The target is a Roadblock/LAMTOR2 domain-containing protein from Chloroflexota.

Target sequence: MGMKDILASAIENVPGVKLAGVVGTDGLGVEMLLNDVDANFSKDVAEVELGGLAAAAAGAASRLKAGQVRDVAVETDNATYLASQIIPGYFAVLAVNGGGNLGRARFALKQLVVKLQDTL

Starting minibinder sequence: MTERQARLMLRLFGHRVERHGHAEPDAEPRTVLVVDDDGRLVEVIIRLRLTPETERLVEEAVRIVLQ

Here is the predicted structure of the unmutated complex.
Amino acid sequence: MGMKDILASAIENVPGVKLAGVVGTDGLGVEMLLNDVDANFSKDVAEVELGGLAAAAAGAASRLKAGQVRDVAVETDNATYLASQIIPGYFAVLAVNGGGNLGRARFALKQLVVKLQDTL
Amino acid sequence: MTERQARLMLRLFGHRVERHGHAEPDAEPRTVLVVDDDGRLVEVIIRLRLTPETERLVEEAVRIVLQ
């Protein structure tokens, strides 16, 4: 089972998921699948922005002497973006529509991280 | 870092260089080690500047896998 299949399963099993992916904190994506065709951005843009978000969180944690970033959540008017560390330098990411079931999304992301750690 | 974690690091790095390994054509070519989808260590030539953090993590992972 490859990375794309794992990401696709996360999208299919959680209603309201707009994207699922793996990003590096240097802004270069590993893989990204988009489910929302009305998005105003490409998967390359999503990879750069979500990788940058994870990098910013890591930088802030470092300056605060807080240790490793485990999870990031950014709730906006139209979507919630979740990221979770797979291994240092790499995050799994999931975005859901606003008003969706956040608890289900958080669980799905946790399961995605475990699948990536165990299968790849 | 365990050996399993090191192999995961190199596999994620492998996917990344497959997509972006020639994104900077003006960069000096270099050979890196990655893990492919079959679990094999392979050498890949890239033209891509890596951050110091990425360099350190990849080098540590390679050291662990090769010991």

All structures and binding outcomes here are predictions, with no measured affinities behind them.

What happens with phenylalanine in place of Arg16, in the binder's first helix?

Prediction: Predicted binding is greatly reduced. Arginine forms a salt bridge with the target's Asp26, lies against its Leu28 and hydrogen-bonds to its Tyr90. With phenylalanine, the model cannot place the binder reliably, perhaps because a broad, rigid ring does not fit where a flexible chain does. The starting design remains the running best.

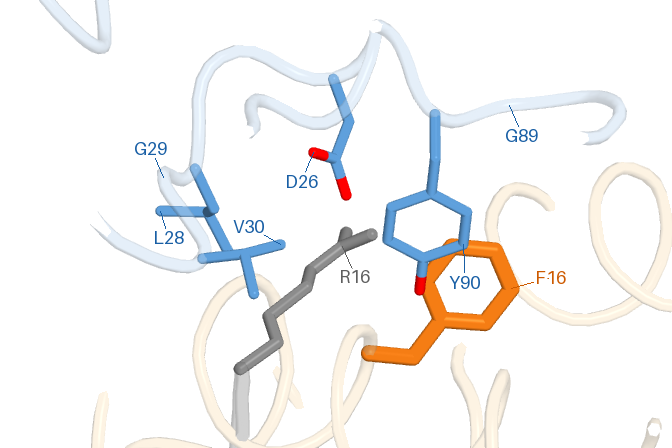
Phenylalanine (orange) in place of Arg16 (gray), laid onto the earlier design's pose, with target residues including Asp26, Leu28 and Tyr90 in blue. The close-ups each come from a single predicted structure, whose polar contacts are dashed; the description keeps to bonds found in a majority of the models.

How does the binder fare with threonine in place of Ile45, in its second strand?

Prediction: The calculation favors this substitution, and it joins the running best. Neither side chain keeps in contact with the target, although the binder's Thr54 gains a hydrogen bond to target Asp26. The smaller, more polar residue may shift how the binder sits, but no direct contact explains the gain.

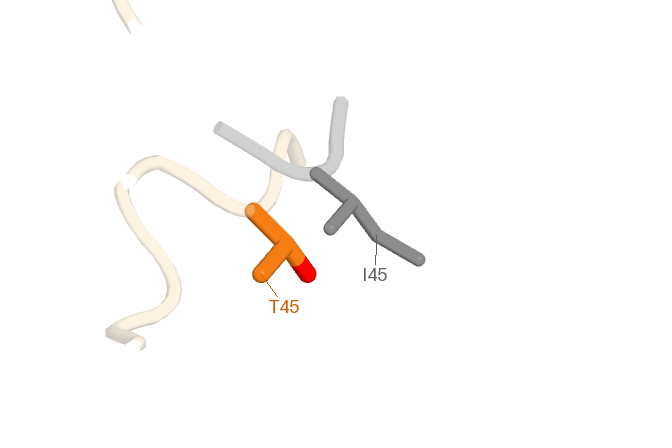
Threonine in place of Ile45, with no target residue near enough to draw.

What does arginine in place of Glu3 do at the start of the binder's first helix?

Prediction: Predicted binding is essentially unchanged. Neither residue has a lasting contact with the target, so the reversed charge seems to find no partner. Glu3 stays.

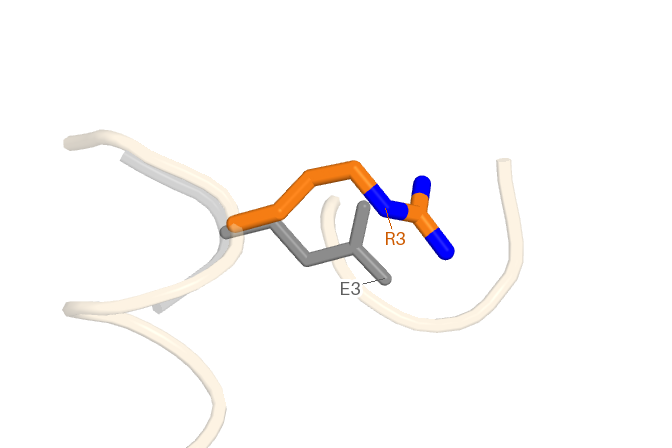
Arginine in place of Glu3, with no target residue close enough to show.

What follows from alanine in place of Leu12, midway along that helix?

Prediction: The design is far less likely to bind, by the model. Leucine nestles against the target's Met3, Ile87 and Tyr90, whereas the alanine variant has no dependable bound arrangement. A lone methyl group is probably too short to cover this hydrophobic patch, and Leu12 is kept.

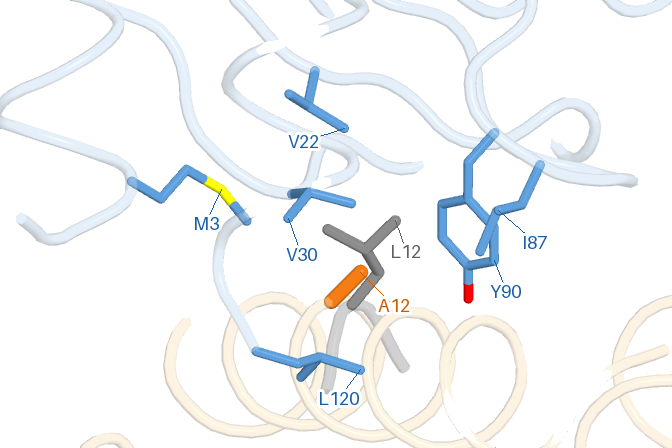
Alanine in place of Leu12, near target Met3, Ile87 and Tyr90.

What about arginine in place of the binder's Leu8, one helical turn earlier?

Prediction: This step is disfavored by the calculation. Leucine rests on the target's Ile87, Gln117 and Leu120. Arginine still touches Gln117 and Leu120 and hydrogen-bonds to their backbones, but it leaves Ile87, and the binder's Arg4 loses its hold on target Asp118. New packing elsewhere, of binder Leu12 on target Leu120 and binder Thr51 on target Asp26, apparently does not compensate. Leu8 remains.

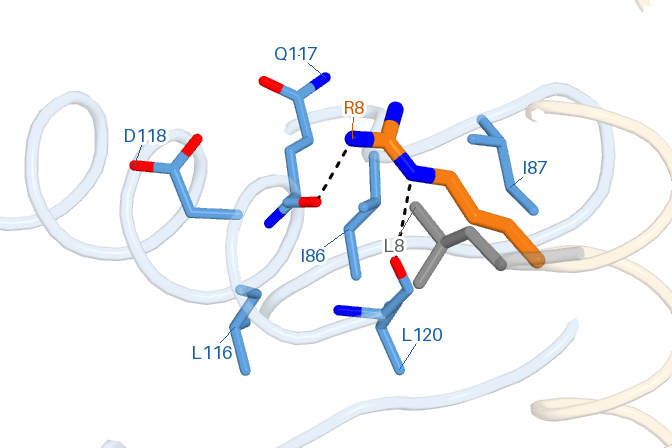
Arginine in place of Leu8, beside target Ile87, Gln117, Asp118 and Leu120.

How does methionine in place of the binder's Leu12 compare with the running best?

Prediction: Predicted binding is reduced, so leucine stays. On the target, methionine keeps Met3 and Tyr90 but trades Ile87 for Val22 and Ile86. The binder's Arg4 also exchanges packing against target Asp118 for a salt bridge. Hydrophobic character alone seems insufficient at position 12, where branched leucine may fit better than a longer, more flexible chain.

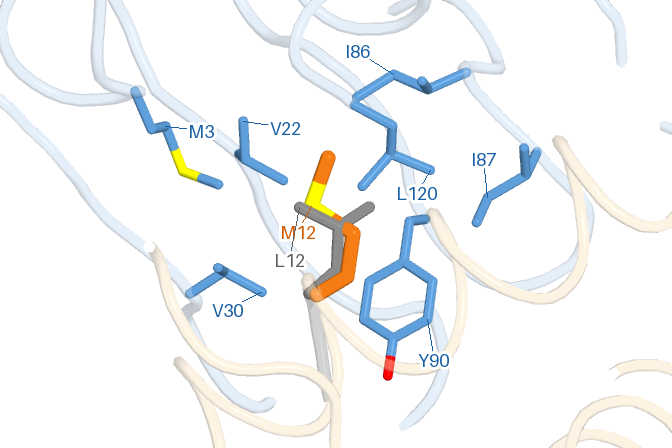
Methionine in place of Leu12, among target Met3, Val22, Ile86, Ile87 and Tyr90.

What is the effect of glutamine in place of Met9, also in the binder's first helix?

Prediction: Predicted binding is improved. Methionine lies against the target's Ile87 and Tyr90. Glutamine gives up Tyr90, keeps Ile87 and adds a hydrogen bond to the backbone of target Pro88, which may anchor the helix to this loop. Elsewhere, binder Arg19 is no longer near the like charge of target Lys43, which could also help, while binder Thr54 loses its bond to target Asp26. Gln9 is carried forward with Thr45.

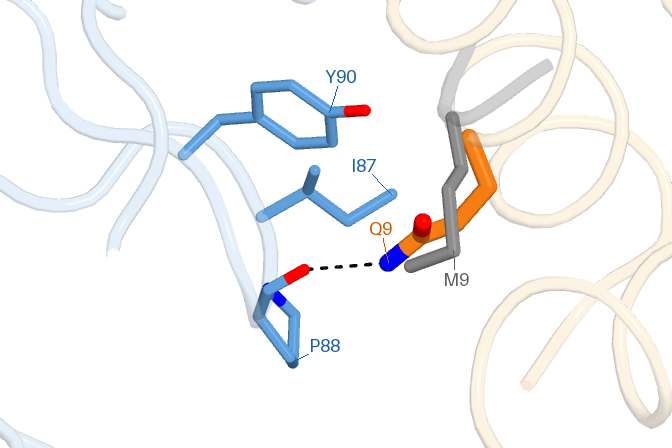
Glutamine in place of Met9, next to target Ile87, Pro88 and Tyr90.

What comes of lysine in place of His20, farther along the same helix?

Prediction: By the model, this variant is less likely to bind. Histidine sits against the target's Leu28 and hydrogen-bonds to the backbone of its Gly29. Lysine instead makes a salt bridge with target Glu47, while the binder's Phe13 and Arg16 lose their contacts with target Tyr90. The new charge pair seems a poor exchange for that close fit, and His20 is retained.

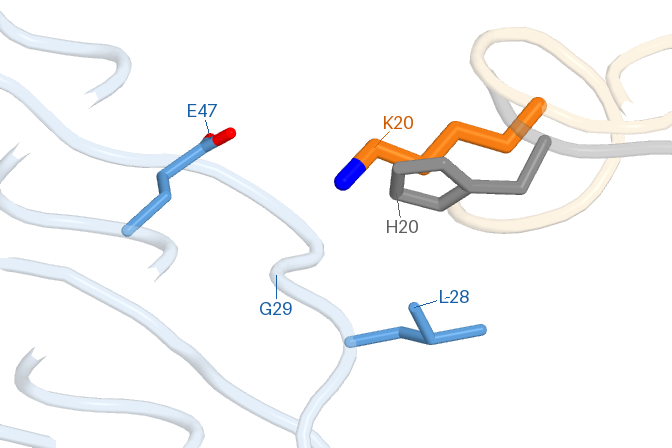
Lysine in place of His20, with target Leu28, Gly29 and Glu47.

How does the design respond to tyrosine in place of Glu53, in the binder's second helix?

Prediction: The calculation has no clear preference. Glutamate only grazes the target's Thr25 and Gln68, and tyrosine merely brushes its Thr25, Pro88 and Gly89. The ring probably buries too little surface to matter, and the running best keeps Glu53.

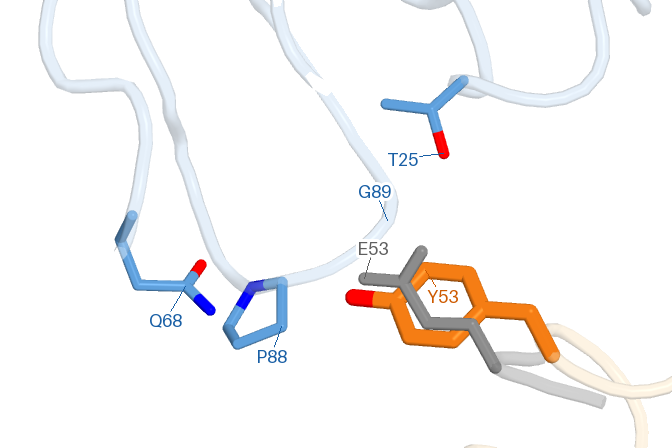
Tyrosine in place of Glu53, near target Thr25, Gln68, Pro88 and Gly89.

And with glutamate in place of Gln5, back in the binder's first helix?

Prediction: The design is about as likely to bind as before, by the model. These similarly shaped side chains both lean on target Ile87, suggesting that the contact depends little on charge. The substitution is not adopted.

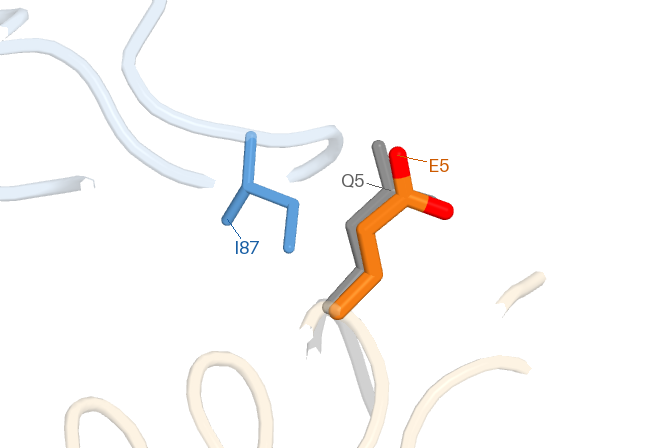
Glutamate in place of Gln5, beside target Ile87.

What happens with arginine in place of Glu59, in the binder's second helix?

Prediction: This step leaves predicted binding about the same. Neither residue steadily engages the target, which likely explains why either charge is tolerated. Glu59 stays.

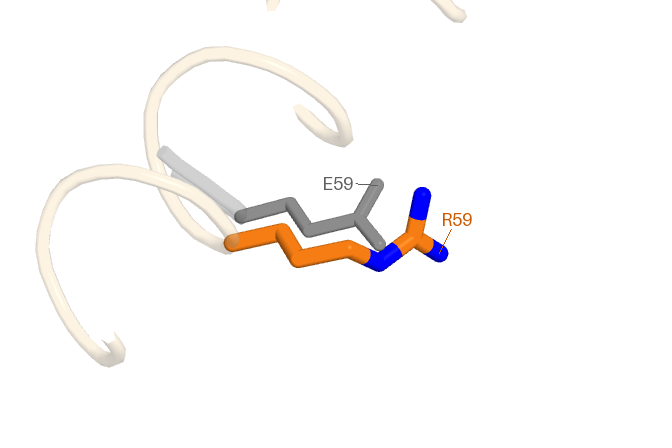
Arginine in place of Glu59, with no target residue within drawing distance.

What does leucine in place of the binder's Arg16 do?

Prediction: It makes the design more likely to bind, by the model. The salt bridge to target Asp26 and the hydrogen bond to target Tyr90 disappear, but leucine still packs against the target's Leu28 and Tyr90 and adds its Val30. Those neighbors offer a largely nonpolar surface, which plausibly suits a compact aliphatic group better than a charged one. Leu16 enters the running best.

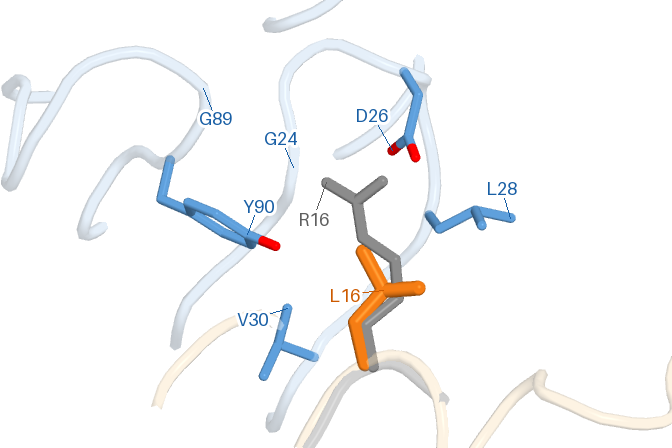
Leucine in place of Arg16, among target Asp26, Leu28, Val30 and Tyr90.

How does tryptophan in place of the binder's Leu12 turn out?

Prediction: The calculation strongly disfavors it. In the running best, Leu12 rests on target Tyr90. Tryptophan also reaches the target's Met3, Val22, Val30, Ile86, Ile87 and Leu116, and binder Thr54 regains its hydrogen bond to target Asp26. These added contacts do not explain the decline, though the bulky ring may crowd the site. Leucine stays, having outperformed smaller, longer and bulkier replacements.

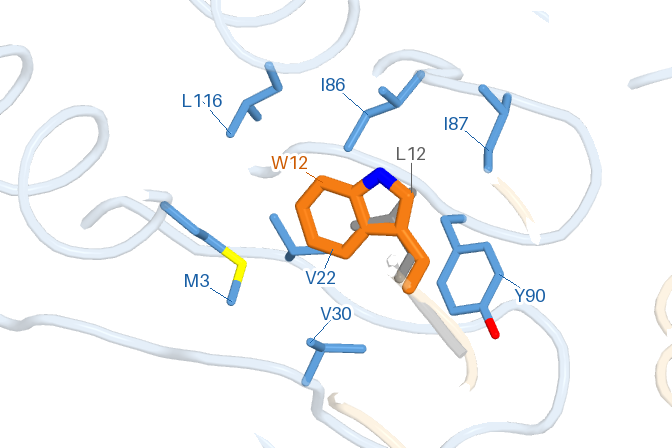
Tryptophan in place of Leu12, with target Met3, Val22, Val30, Ile86, Ile87, Tyr90 and Leu116.

What about phenylalanine in place of the binder's Leu16?

Prediction: Predicted binding is sharply reduced. Leucine touches the target's Leu28, Val30 and Tyr90, but phenylalanine keeps only Leu28, and the backbone of binder Phe13 loses its hydrogen bond to target Tyr90. Phenylalanine fares badly here whether it replaces arginine or leucine, which points to the ring's shape as the problem. Leu16 is kept.

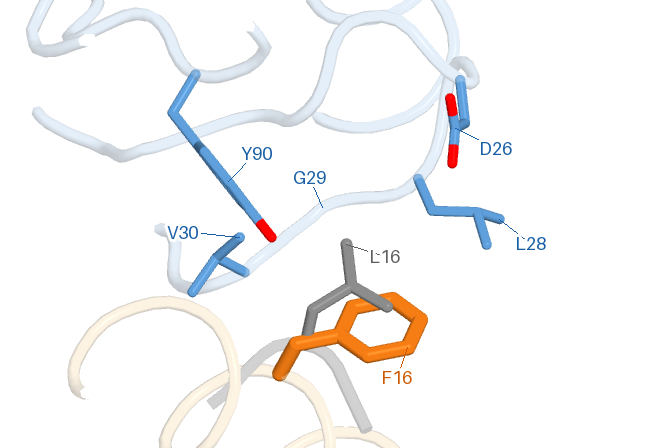
Phenylalanine in place of Leu16, near target Leu28, Val30 and Tyr90.

What follows from methionine in place of the binder's Gln9, restoring the starting residue?

Prediction: By the model, the design becomes much less likely to bind. Glutamine touches target Ile87 and hydrogen-bonds to the backbone of target Pro88, a bond that methionine cannot replace, and the variant has no trustworthy placement on the target. Since the starting design does dock with Met9, this polar anchor may matter more now that the binder lacks Arg16. Gln9 remains.

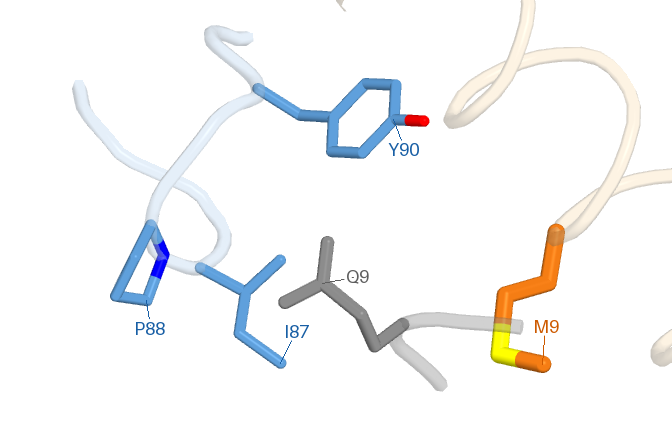
Methionine in place of Gln9, laid onto the earlier design's pose beside target Ile87, Pro88 and Tyr90.

How does the binder fare with leucine in place of Arg19, in its first helix?

Prediction: This substitution is heavily disfavored by the calculation. Arginine makes a salt bridge with target Glu47 and a hydrogen bond to the backbone of target Val30. Leucine's side chain can form neither, and the model settles on no convincing complex. The position appears to need a long, polar side chain, so Arg19 stays.

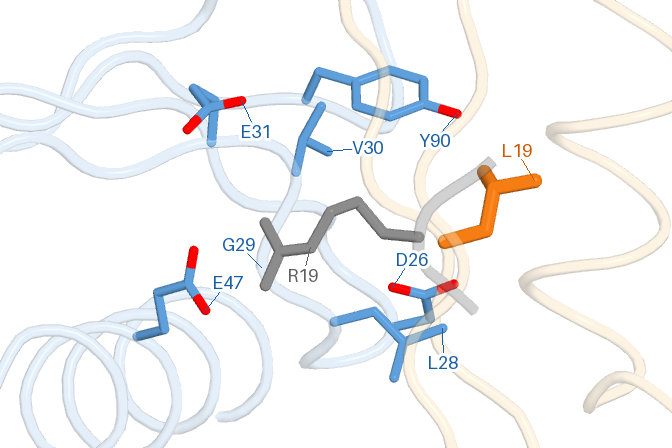
Leucine in place of Arg19, laid onto the earlier design's pose near target Val30, Glu31 and Glu47.

What is the effect of aspartate in place of Arg11, in the same binder helix?

Prediction: Predicted binding is reduced. Arginine lies against Leu120, the target's last residue, which the shorter aspartate scarcely reaches. Lost packing is a plausible cause, although this step also reverses the charge and does not separate the two effects. Arg11 is retained.

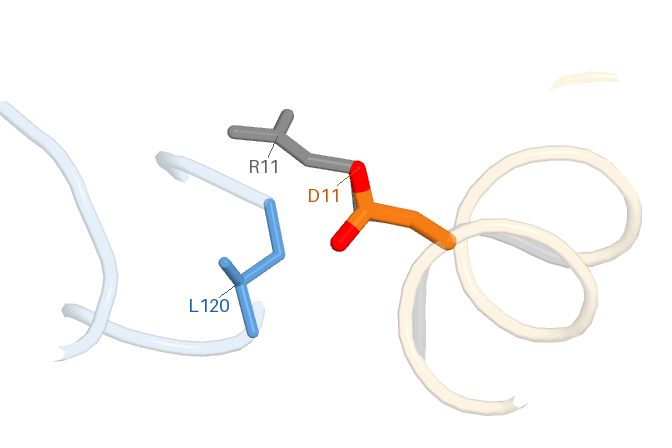
Aspartate in place of Arg11, beside target Leu120.

Which design is best overall?

It has glutamine in place of Met9, leucine in place of Arg16 and threonine in place of Ile45. Its predicted binding is greatly improved over the start, and its interface is modelled with confidence.

Final sequence: MTERQARLQLRLFGHLVERHGHAEPDAEPRTVLVVDDDGRLVEVTIRLRLTPETERLVEEAVRIVLQ

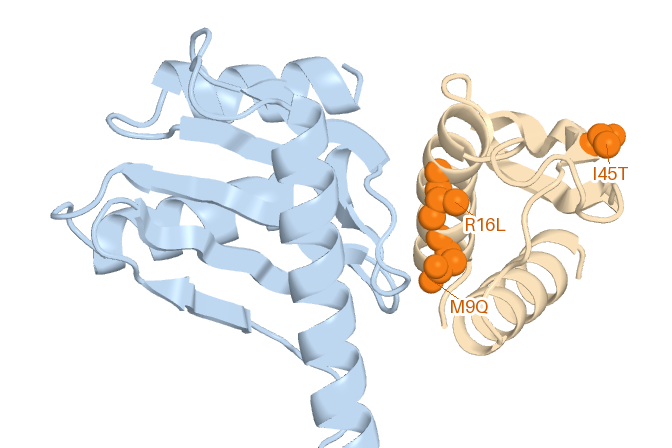
The final complex, with the target pale blue, the binder pale orange and its changed side chains, Gln9, Leu16 and Thr45, as orange spheres.

What does this target want from a binder?

The predictions favor an interface carried mainly by the binder's first helix, with medium-sized aliphatic side chains at its center. Leu8 meets the target's Ile87, Gln117 and Leu120, Leu12 meets its Tyr90, and Leu16 covers its Leu28, Val30 and Tyr90.

Around these leucines, the model prefers polar side chains that reach the target's backbone: binder Gln9 bonds to Pro88, His20 to Gly29, and Arg19 to Val30 while also pairing with target Glu47. The binder's Arg4 similarly bonds to target Gln117 and Asp118, though no step tests it. At binder position 11, a side chain long enough to reach target Leu120 is favored.

The calculations argue against alanine, methionine or tryptophan at binder position 12, phenylalanine at 16 and arginine at 8. They also disfavor methionine at 9, leucine at 19, lysine at 20 and aspartate at 11. The substitutions tried at 3, 5, 53 and 59 matter little, while threonine at 45 is favored without steadily touching the target. Overall, predicted binding seems to depend more on side-chain shape and well-placed hydrogen bonds than on added bulk.